Q: A tyrosine lies among the helices of this site on an HTH hxlR-type domain-containing protein, and the binder facing it is an antibody Fv.

Target: METTQSTSPQVLSVADCPHRLLLDQIVDKWSVLIMAVLCQQPTRFNAIKRQLEGVTQKALTQSLRRLQRNGIVERKVLDTSPVAVEYSITALGKTLKEPFQAIYAWTLDYLPEVERARAKFDQCQQEKEE

Starting antibody: VH: QVQLQQSGPRLVRPSQTLSLTCAISGDSVSRLGVLWSWIRQSPSRGLEWLGFTRYFFSWDNKYAVSVESRITVNPDTSRNQFTLQLNSVTPEDTALYYCARETQLGGPFPVFDYWGQGTLVTVSS VL: QSALTQPASVSGSPGQSITISCTGTSSDMSFLIVVHWYQQHPDKAPKVLLYEDSKRASGVSSRFSGSKSGNTASLTISGLQAEDQADYHCQSVTLSGYYVFGGGTKLTVL

Predicted complex (target, then binder):
Amino acid sequence: METTQSTSPQVLSVADCPHRLLLDQIVDKWSVLIMAVLCQQPTRFNAIKRQLEGVTQKALTQSLRRLQRNGIVERKVLDTSPVAVEYSITALGKTLKEPFQAIYAWTLDYLPEVERARAKFDQCQQEKEE
Amino acid sequence: QVQLQQSGPRLVRPSQTLSLTCAISGDSVSRLGVLWSWIRQSPSRGLEWLGFTRYFFSWDNKYAVSVESRITVNPDTSRNQFTLQLNSVTPEDTALYYCARETQLGGPFPVFDYWGQGTLVTVSS
Amino acid sequence: QSALTQPASVSGSPGQSITISCTGTSSDMSFLIVVHWYQQHPDKAPKVLLYEDSKRASGVSSRFSGSKSGNTASLTISGLQAEDQADYHCQSVTLSGYYVFGGGTKLTVL
């Protein structure tokens, strides 16, 4: 063992951090909203699309595949005519309910303070540009 | 078009619980980004916001400080409605009660854009 | 006692302009972050008129305009018409997200 009592701290690359890479897959525009819909009940593709104003079919498909790949949602083919696909939140996905509900509640409760801060910032920027 | 249809008793005795129901058509009580509120109106106090329920990952509520110890607002997704329960009422709770939807109309702040028809509730012995 | 004060009544003749004020009177309302305005005809529910200080709701006439500065907001109705006779309510929000209504203003068209 060549280790002394004091070694230089290792420089960690944030870009390669597994936790950051997972966050990139989960915290995006559509993924959070998809999880919110599915936490209520299992939902068919077109019903999810109707609830997410402005989402394209391509974007929704990509987000659902990403969430499925990370074990957050599961896809089930239903025995119907015509065949239908239903998505549901997994047990792993449900562990995200409390963190995301807390962030959402914070945004509703503190939007007025955030907007006050934005107004102060914008006033300062306008005075500098004059 | 969104419509909010209210129902419930018009006379409630002091110390009892006031219960009102708001049925929603043209929208869903569980739609993301929407808040479902109760507001009351009296000659002495004007309009007074009581509280809301909202869905995002789970159901959550916020209530006006003046009533928070007595109020419950509950969603009912199977009937697409939400209810007001106000416990231990007194004659000062006599008012015209409204349910209302809150949504963003283009900016960051929600506004009460659809209202029920109103229910006049009298608290008297 | 509302934290937002409005005059109890205002009046005007057809064709005139009138202004309804909404003033924060508590420390929580010493700076109005946002003001919405609602119109309420007799025996009817309130209807959104202006939102976010000055933006008109869908279908609202350009005769209605709004402004806000510091602790005071104003609703102005130009070219007053008989159908403008109604109650007008301002509404704001505290920094911690509690909704507050003004006491309301009854507008009489003479």
């Amino acid at each position: 063992m060549e280790t002394t009592q004091s070694t230089s701290p290792q420089v960690l690359s944030v870009a390669d951090c597994p936790h950051r890479l997972l966050l990139d897959q989960i915290v995006d525009k559509w993924s959070v909203l998809i999880m919110a819909v599915l936490c209520q009940q299992p939902t068919r593709f077109n019903a999810i699309k109707r609830q997410l104003e402005g989402v394209t079919q391509k974007a929704l498909t990509q987000s659902l595949r990403r969430l499925q790949r990370n074990g957050i949602v599961e896809r089930k083919v239903l025995d119907t005519s015509p065949v239908a696909v239903e998505y549901s939140i997994t047990a792993l996905g449900k562990t995200l309910k409390e963190p995301f509900q807390a962030i959402y509640a914070w945004t509703l409760d503190y939007l007025p303070e955030v907007e006050r801060a934005r107004a102060k910032f914008d006033q300062c920027q306008q005075e500098k540009e004059e | 078009q969104v419509q909010l249809q209210q129902s419930g008793p018009r006379l409630v005795r002091p110390s009892q619980t006031l219960s009102l129901t708001c049925a929603i058509s043209g929208d869903s009580v569980s739609r993301l980004g929407v808040l479902w509120s109760w507001i009351r109106q009296s000659p002495s106090r004007g309009l007074e916001w009581l509280g809301f329920t909202r869905y995002f990952f789970s159901w959550d509520n916020k209530y006006a400080v003046s009533v928070e110890s007595r109020i419950t607002v509950n969603p009912d997704t199977s009937r697409n409605q939400f209810t007001l329960q106000l416990n231990s009422v007194t004659p000062e709770d006599t008012a015209l009660y409204y349910c209302a939807r809150e949504t963003q109309l283009g900016g960051p702040f929600p506004v009460f854009d659809y209202w029920g028809q109103g229910t006049l509730v009298t608290v008297s012995s | 006692q509302s934290a937002l004060t409005q005059p109890a009544s205002v009046s005007g003749s057809p064709g005139q302009s009138i202004t309804i004020s909404c003033t924060g009177t508590s420390s929580d309302m010493s700076f109005l972050i946002v003001v919405h305005w609602y119109q309420q005809h007799p025996d009817k529910a309130p209807k959104v008129l202006l939102y976010e200080d000055s933006k008109r709701a869908s279908g609202v006439s350009s005769r209605f305009s709004g402004s806000k500065s510091g602790n005071t907001a104003s609703l102005t109705i130009s070219g007053l018409q008989a159908e403008d006779q109604a109650d007008y309510h301002c509404q704001s929000v505290t920094l911690s997200g509690y909704y507050v209504f003004g006491g309301g203003t009854k507008l009489t068209v003479l």

How should I read the comparisons?

A: Nothing here is measured, as both the structures and the effects on binding come from a model. Each trial is compared with the template, the best design so far. Numbering is sequential along each chain, not by an antibody scheme.

Q: What does heavy-chain D60E do? This CDR-H2 aspartate only grazes target Q101 and A105.

A: It is predicted to impair binding. No reliable pose emerges, but since the charge is unchanged, the extra length may be the problem.

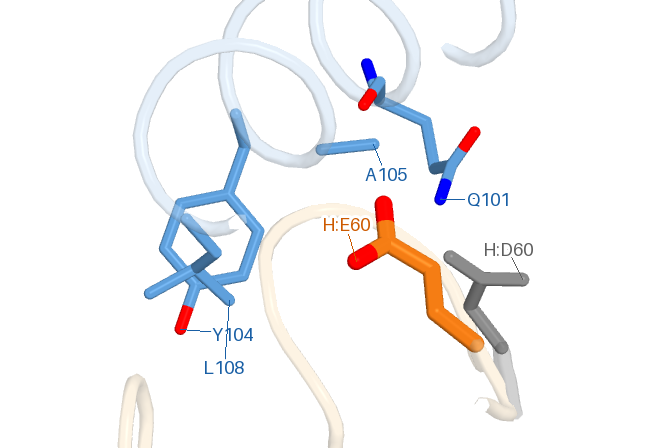
Heavy-chain D60E is overlaid on the template's pose near target Q101 and A105, with the old side chain gray, the new one orange and target residues blue. Dashes in these pictures mark polar contacts in a single prediction; only those that persist from model to model count as bonds in the text.

Q: Heavy-chain L32, in CDR-H1, rests against target L33 and A36. What about L32A?

A: That is expected to hurt. The variant's placement is uncertain, though alanine probably covers too little of this nonpolar patch.

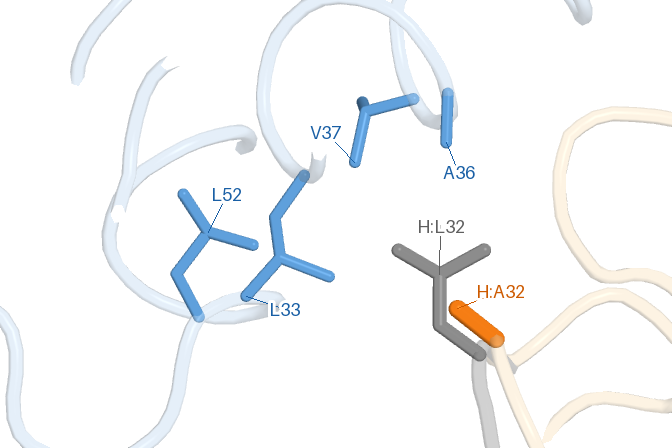
Heavy-chain L32A is overlaid on the template's pose beside target L33, A36 and V37.

Q: And light-chain L95K, replacing a CDR-L3 leucine that lies against target P112 and E113?

A: It is predicted to improve binding and joins the template. The lysine brushes target D109, Y110, P112 and E113, so its charge may suit this acidic stretch. Elsewhere, heavy-chain L35 and F52 now meet target L108, while heavy-chain R54 gains target Y104 and loses its salt bridge to target D109. Heavy-chain P108 and F109 let go of target L111.

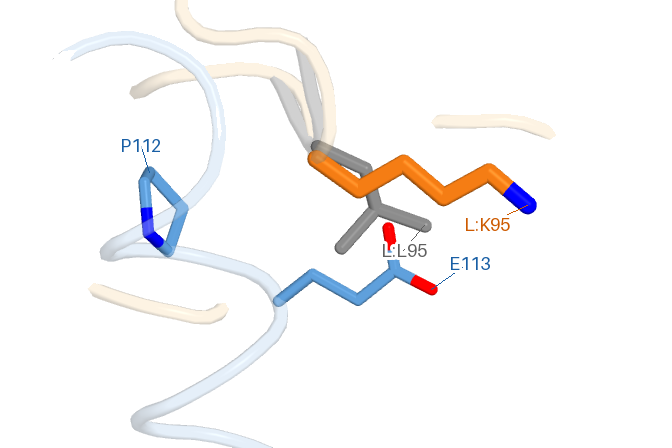
Light-chain L95K is shown with target P112 and E113.

Q: How does heavy-chain S30T + light-chain S96E fare? The first serine hydrogen-bonds to target Q40, and the second skims target D109.

A: The pair is less likely to bind, by the model, and has no dependable pose. Glutamate might repel target D109, or threonine might disturb the hydrogen bond, but their effects cannot be separated.

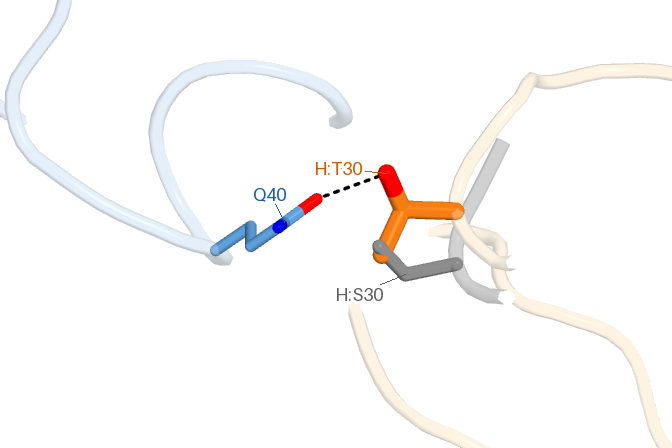
Heavy-chain S30T appears beside target Q40.

Q: Heavy-chain L32 now touches target A36 and V37. What happens with L32K?

A: The substitution is predicted to be deleterious. Its geometry is unresolved, but together with the alanine result it suggests a need for both bulk and nonpolar character.

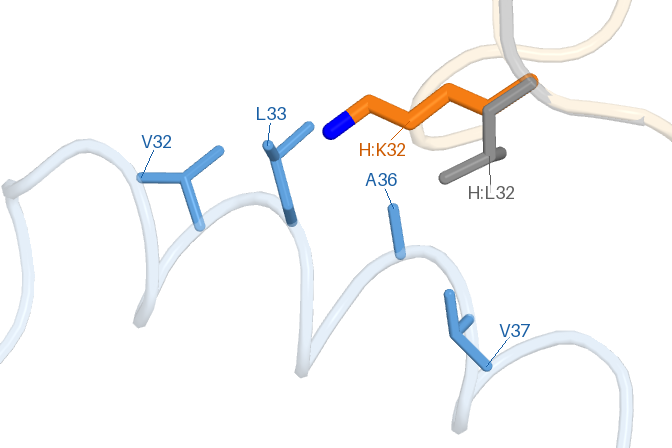
Heavy-chain L32K is overlaid on the template's pose near target V32, L33, A36 and V37.

Q: What of heavy-chain F57V? This CDR-H2 ring nestles among target V32, M35, A36, C39, K97 and F100.

A: Valine is expected to hurt. The model cannot place the variant with confidence; presumably valine is too short to fill this largely hydrophobic pocket.

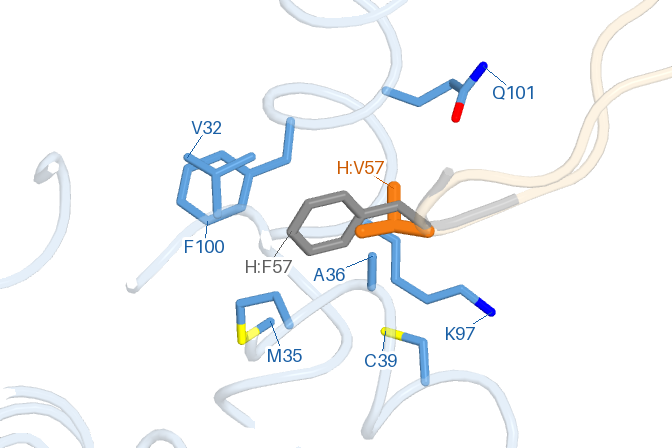
Heavy-chain F57V is shown among target V32, M35, A36, C39, K97 and F100.

Q: Light-chain K95 has those glancing contacts around target D109 and E113. What does K95A do?

A: It is predicted to impair binding, so lysine stays. There is no trustworthy pose, but lysine's advantage over both leucine and alanine fits a role for positive charge.

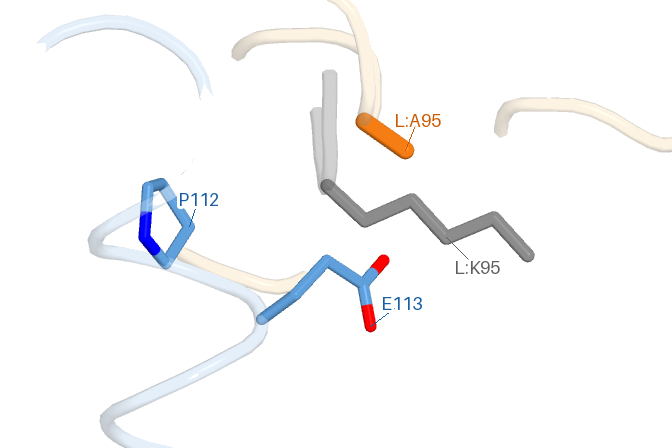
Light-chain K95A appears with target P112 and E113.

Q: What about heavy-chain G33L + light-chain F31D? The CDR-H1 glycine hardly reaches target Y104, and the CDR-L1 phenylalanine leans on target R116.

A: Together they are expected to help, and both enter the template. Leucine packs against target Y104, while aspartate makes a salt bridge and a backbone hydrogen bond with target R116. Heavy-chain Y55 also regains a hydrogen bond to the backbone of target A36. Added packing and charge pairing are both plausible causes, and neither is isolated.

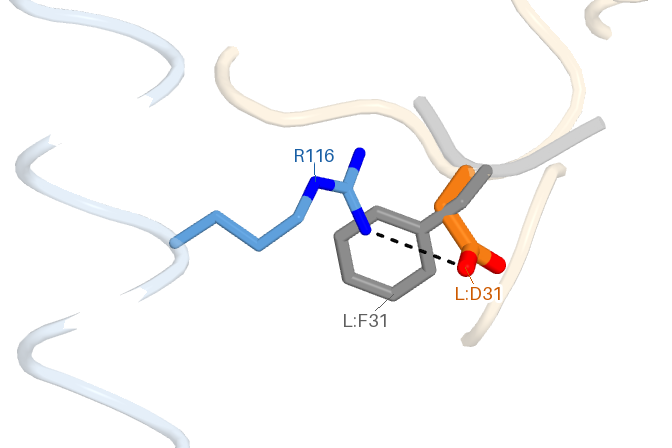
Light-chain F31D is shown beside target R116.

Q: And heavy-chain F57E, at the ring enclosed by target M35, F100 and their neighbors?

A: It is predicted to be strongly deleterious. No clear pose results, but burying a charge in that pocket would plausibly cost more than shrinking to valine does.

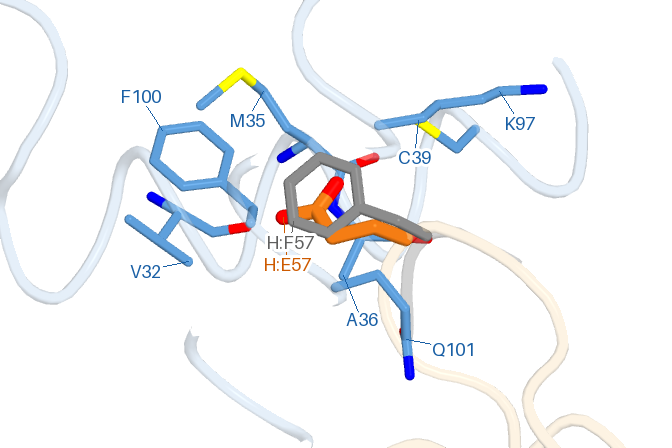
Heavy-chain F57E appears among target V32, M35, A36, C39, K97 and F100.

Q: How about heavy-chain F56I + light-chain I33E? The phenylalanine contacts target V32, L33, A36 and Y104, and the isoleucine contacts target R116.

A: By the model, this variant is far less likely to bind, and its position is uncertain. Losing a ring that spans two helices may be responsible, though the glutamate could contribute.

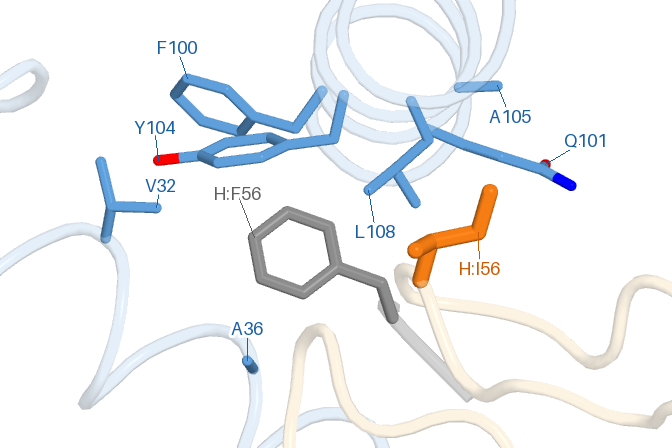
Heavy-chain F56I is shown near target V32, A36 and Y104.

Q: Heavy-chain L35 meets target L108, and heavy-chain F109, in CDR-H3, meets target P112 and E115. What follows from L35E + F109L?

A: The combination is expected to hurt. Neither new residue keeps a stable contact with the target, so lost packing at either position could explain it.

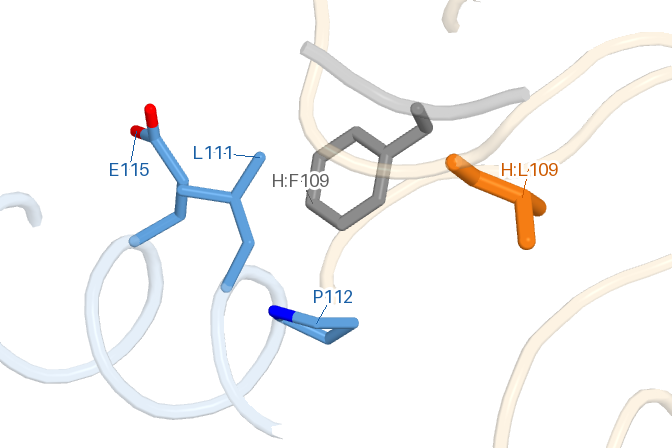
Heavy-chain F109L appears with target L111, P112 and E115.

Q: What does heavy-chain Y55H do? The tyrosine hydrogen-bonds to the target backbone at A36 and Q40, and also rests on that glutamine.

A: It is predicted to impair binding. Histidine still touches target Q40 but loses those bonds, probably for lack of reach. A new backbone hydrogen bond from heavy-chain F57 to target Q101 apparently does not compensate.

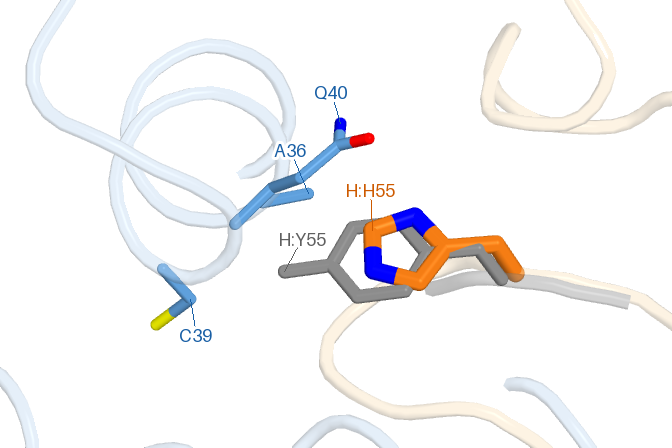
Heavy-chain Y55H is shown with target A36, C39 and Q40.

Q: And heavy-chain R54M + F56Q? The arginine now lies against target A105 and L108, and the phenylalanine against target V32, L33, A36 and Y104.

A: That is expected to hurt badly, and no convincing pose is found. Both trials that remove the heavy-chain F56 ring fare very poorly, which hints that it matters, but each includes another substitution.

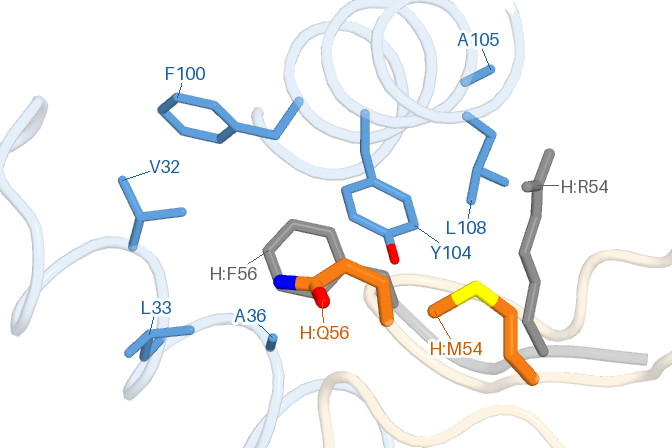
Heavy-chain R54M + F56Q appears near target V32, A36, Y104, A105 and L108.

Q: What about heavy-chain R54Y alone, from the same contacts with target A105 and L108?

A: It is predicted to improve binding greatly, and the variant becomes the template. Tyrosine hydrogen-bonds to target Q101 and packs against target Q101, Y104 and L108, although heavy-chain F56 loses touch with target L33. A ring with a polar tip seems well matched to this partly nonpolar helix face.

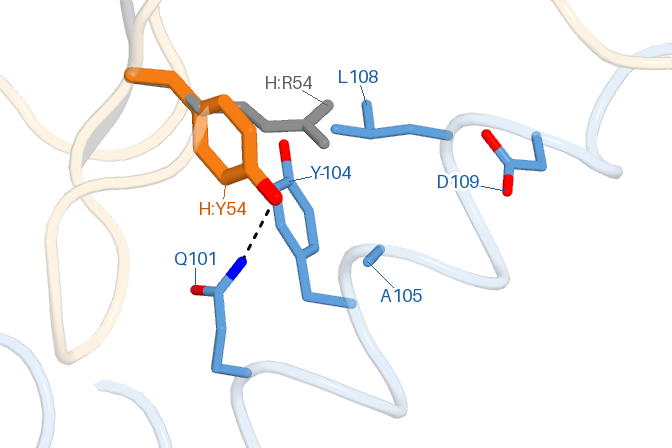
Heavy-chain R54Y is shown with target Q101, Y104 and L108.

Q: How does heavy-chain S30M + L35I compare? The serine hydrogen-bonds to target Q40, and the leucine sits on target L108.

A: The pair is predicted to be deleterious. Methionine lies against target Q40 with a backbone hydrogen bond, while isoleucine scarcely reaches target L108. That looser packing may be the cost, but either substitution could be responsible.

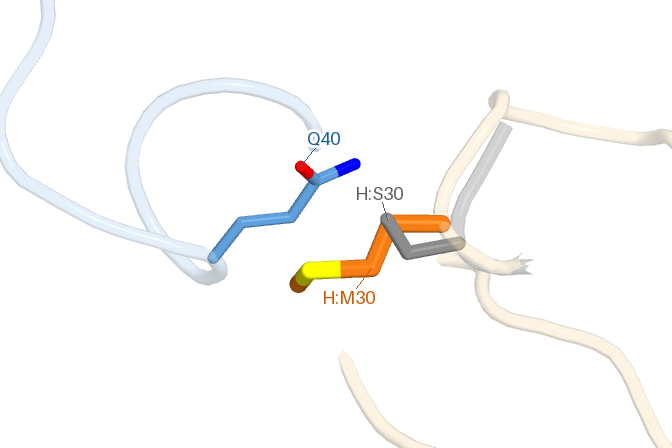
Heavy-chain S30M appears beside target Q40.

Q: Heavy-chain F52, in CDR-H2, also covers target L108. What about F52R?

A: The model makes it less likely to bind. Arginine only skims target L108 and D109, forming no salt bridge, while light-chain I33 picks up target P112. The ring's nonpolar contact is probably worth more than a charge nearby.

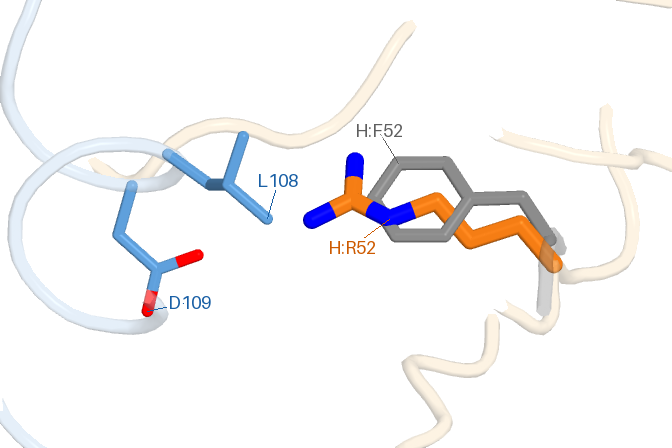
Heavy-chain F52R is shown with target L108 and D109.

Q: And heavy-chain Y54K, replacing the tyrosine that engages target Q101, Y104 and L108?

A: It is predicted to impair binding severely. Lysine keeps target Y104 and L108 but loses Q101. Heavy-chain F52 also leaves target L108, and light-chain G97 loses its backbone hydrogen bond with target D109, though heavy-chain L32 and F109 gain target L33 and L111, respectively. Like arginine, this flexible cation seems a poor substitute for the ring and its hydroxyl.

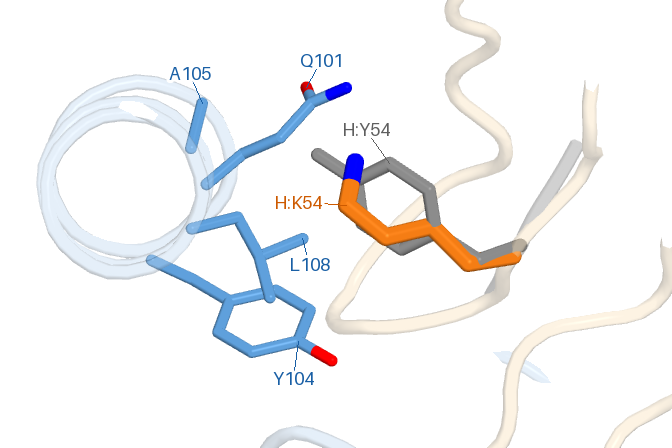
Heavy-chain Y54K appears with target Q101, Y104, A105 and L108.

Q: Which design is best overall?

A: It carries heavy-chain G33L + R54Y and light-chain F31D + L95K. By the model it is far more likely to bind than the start, with moderate confidence in the interface.

Its sequence is: VH: QVQLQQSGPRLVRPSQTLSLTCAISGDSVSRLLVLWSWIRQSPSRGLEWLGFTYYFFSWDNKYAVSVESRITVNPDTSRNQFTLQLNSVTPEDTALYYCARETQLGGPFPVFDYWGQGTLVTVSS VL: QSALTQPASVSGSPGQSITISCTGTSSDMSDLIVVHWYQQHPDKAPKVLLYEDSKRASGVSSRFSGSKSGNTASLTISGLQAEDQADYHCQSVTKSGYYVFGGGTKLTVL

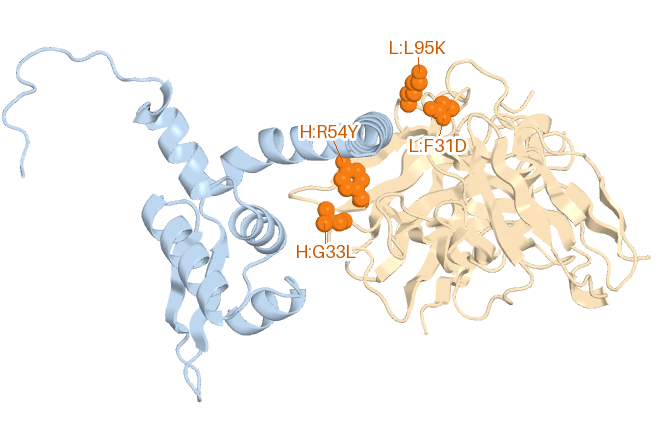
The final complex shows the target in pale blue and the binder in pale orange, with side chains that differ from the start as orange spheres.

Q: What does this target want from a binder?

A: The predictions favor an aromatic CDR-H2. Heavy-chain F57 fills the pocket around target M35 and F100, with heavy-chain F56 probably supporting it and heavy-chain F52 covering target L108. Heavy-chain Y54 and Y55 add hydrogen bonds to target Q101 and the target backbone.

Around that core, they favor heavy-chain L32 and the short acid D60, plus light-chain K95 near target E113. Paired substitutions give less certain support to heavy-chain L33 and L35, and to light-chain D31 opposite target R116. They disfavor shrinking the core rings or putting charges on the nonpolar contacts.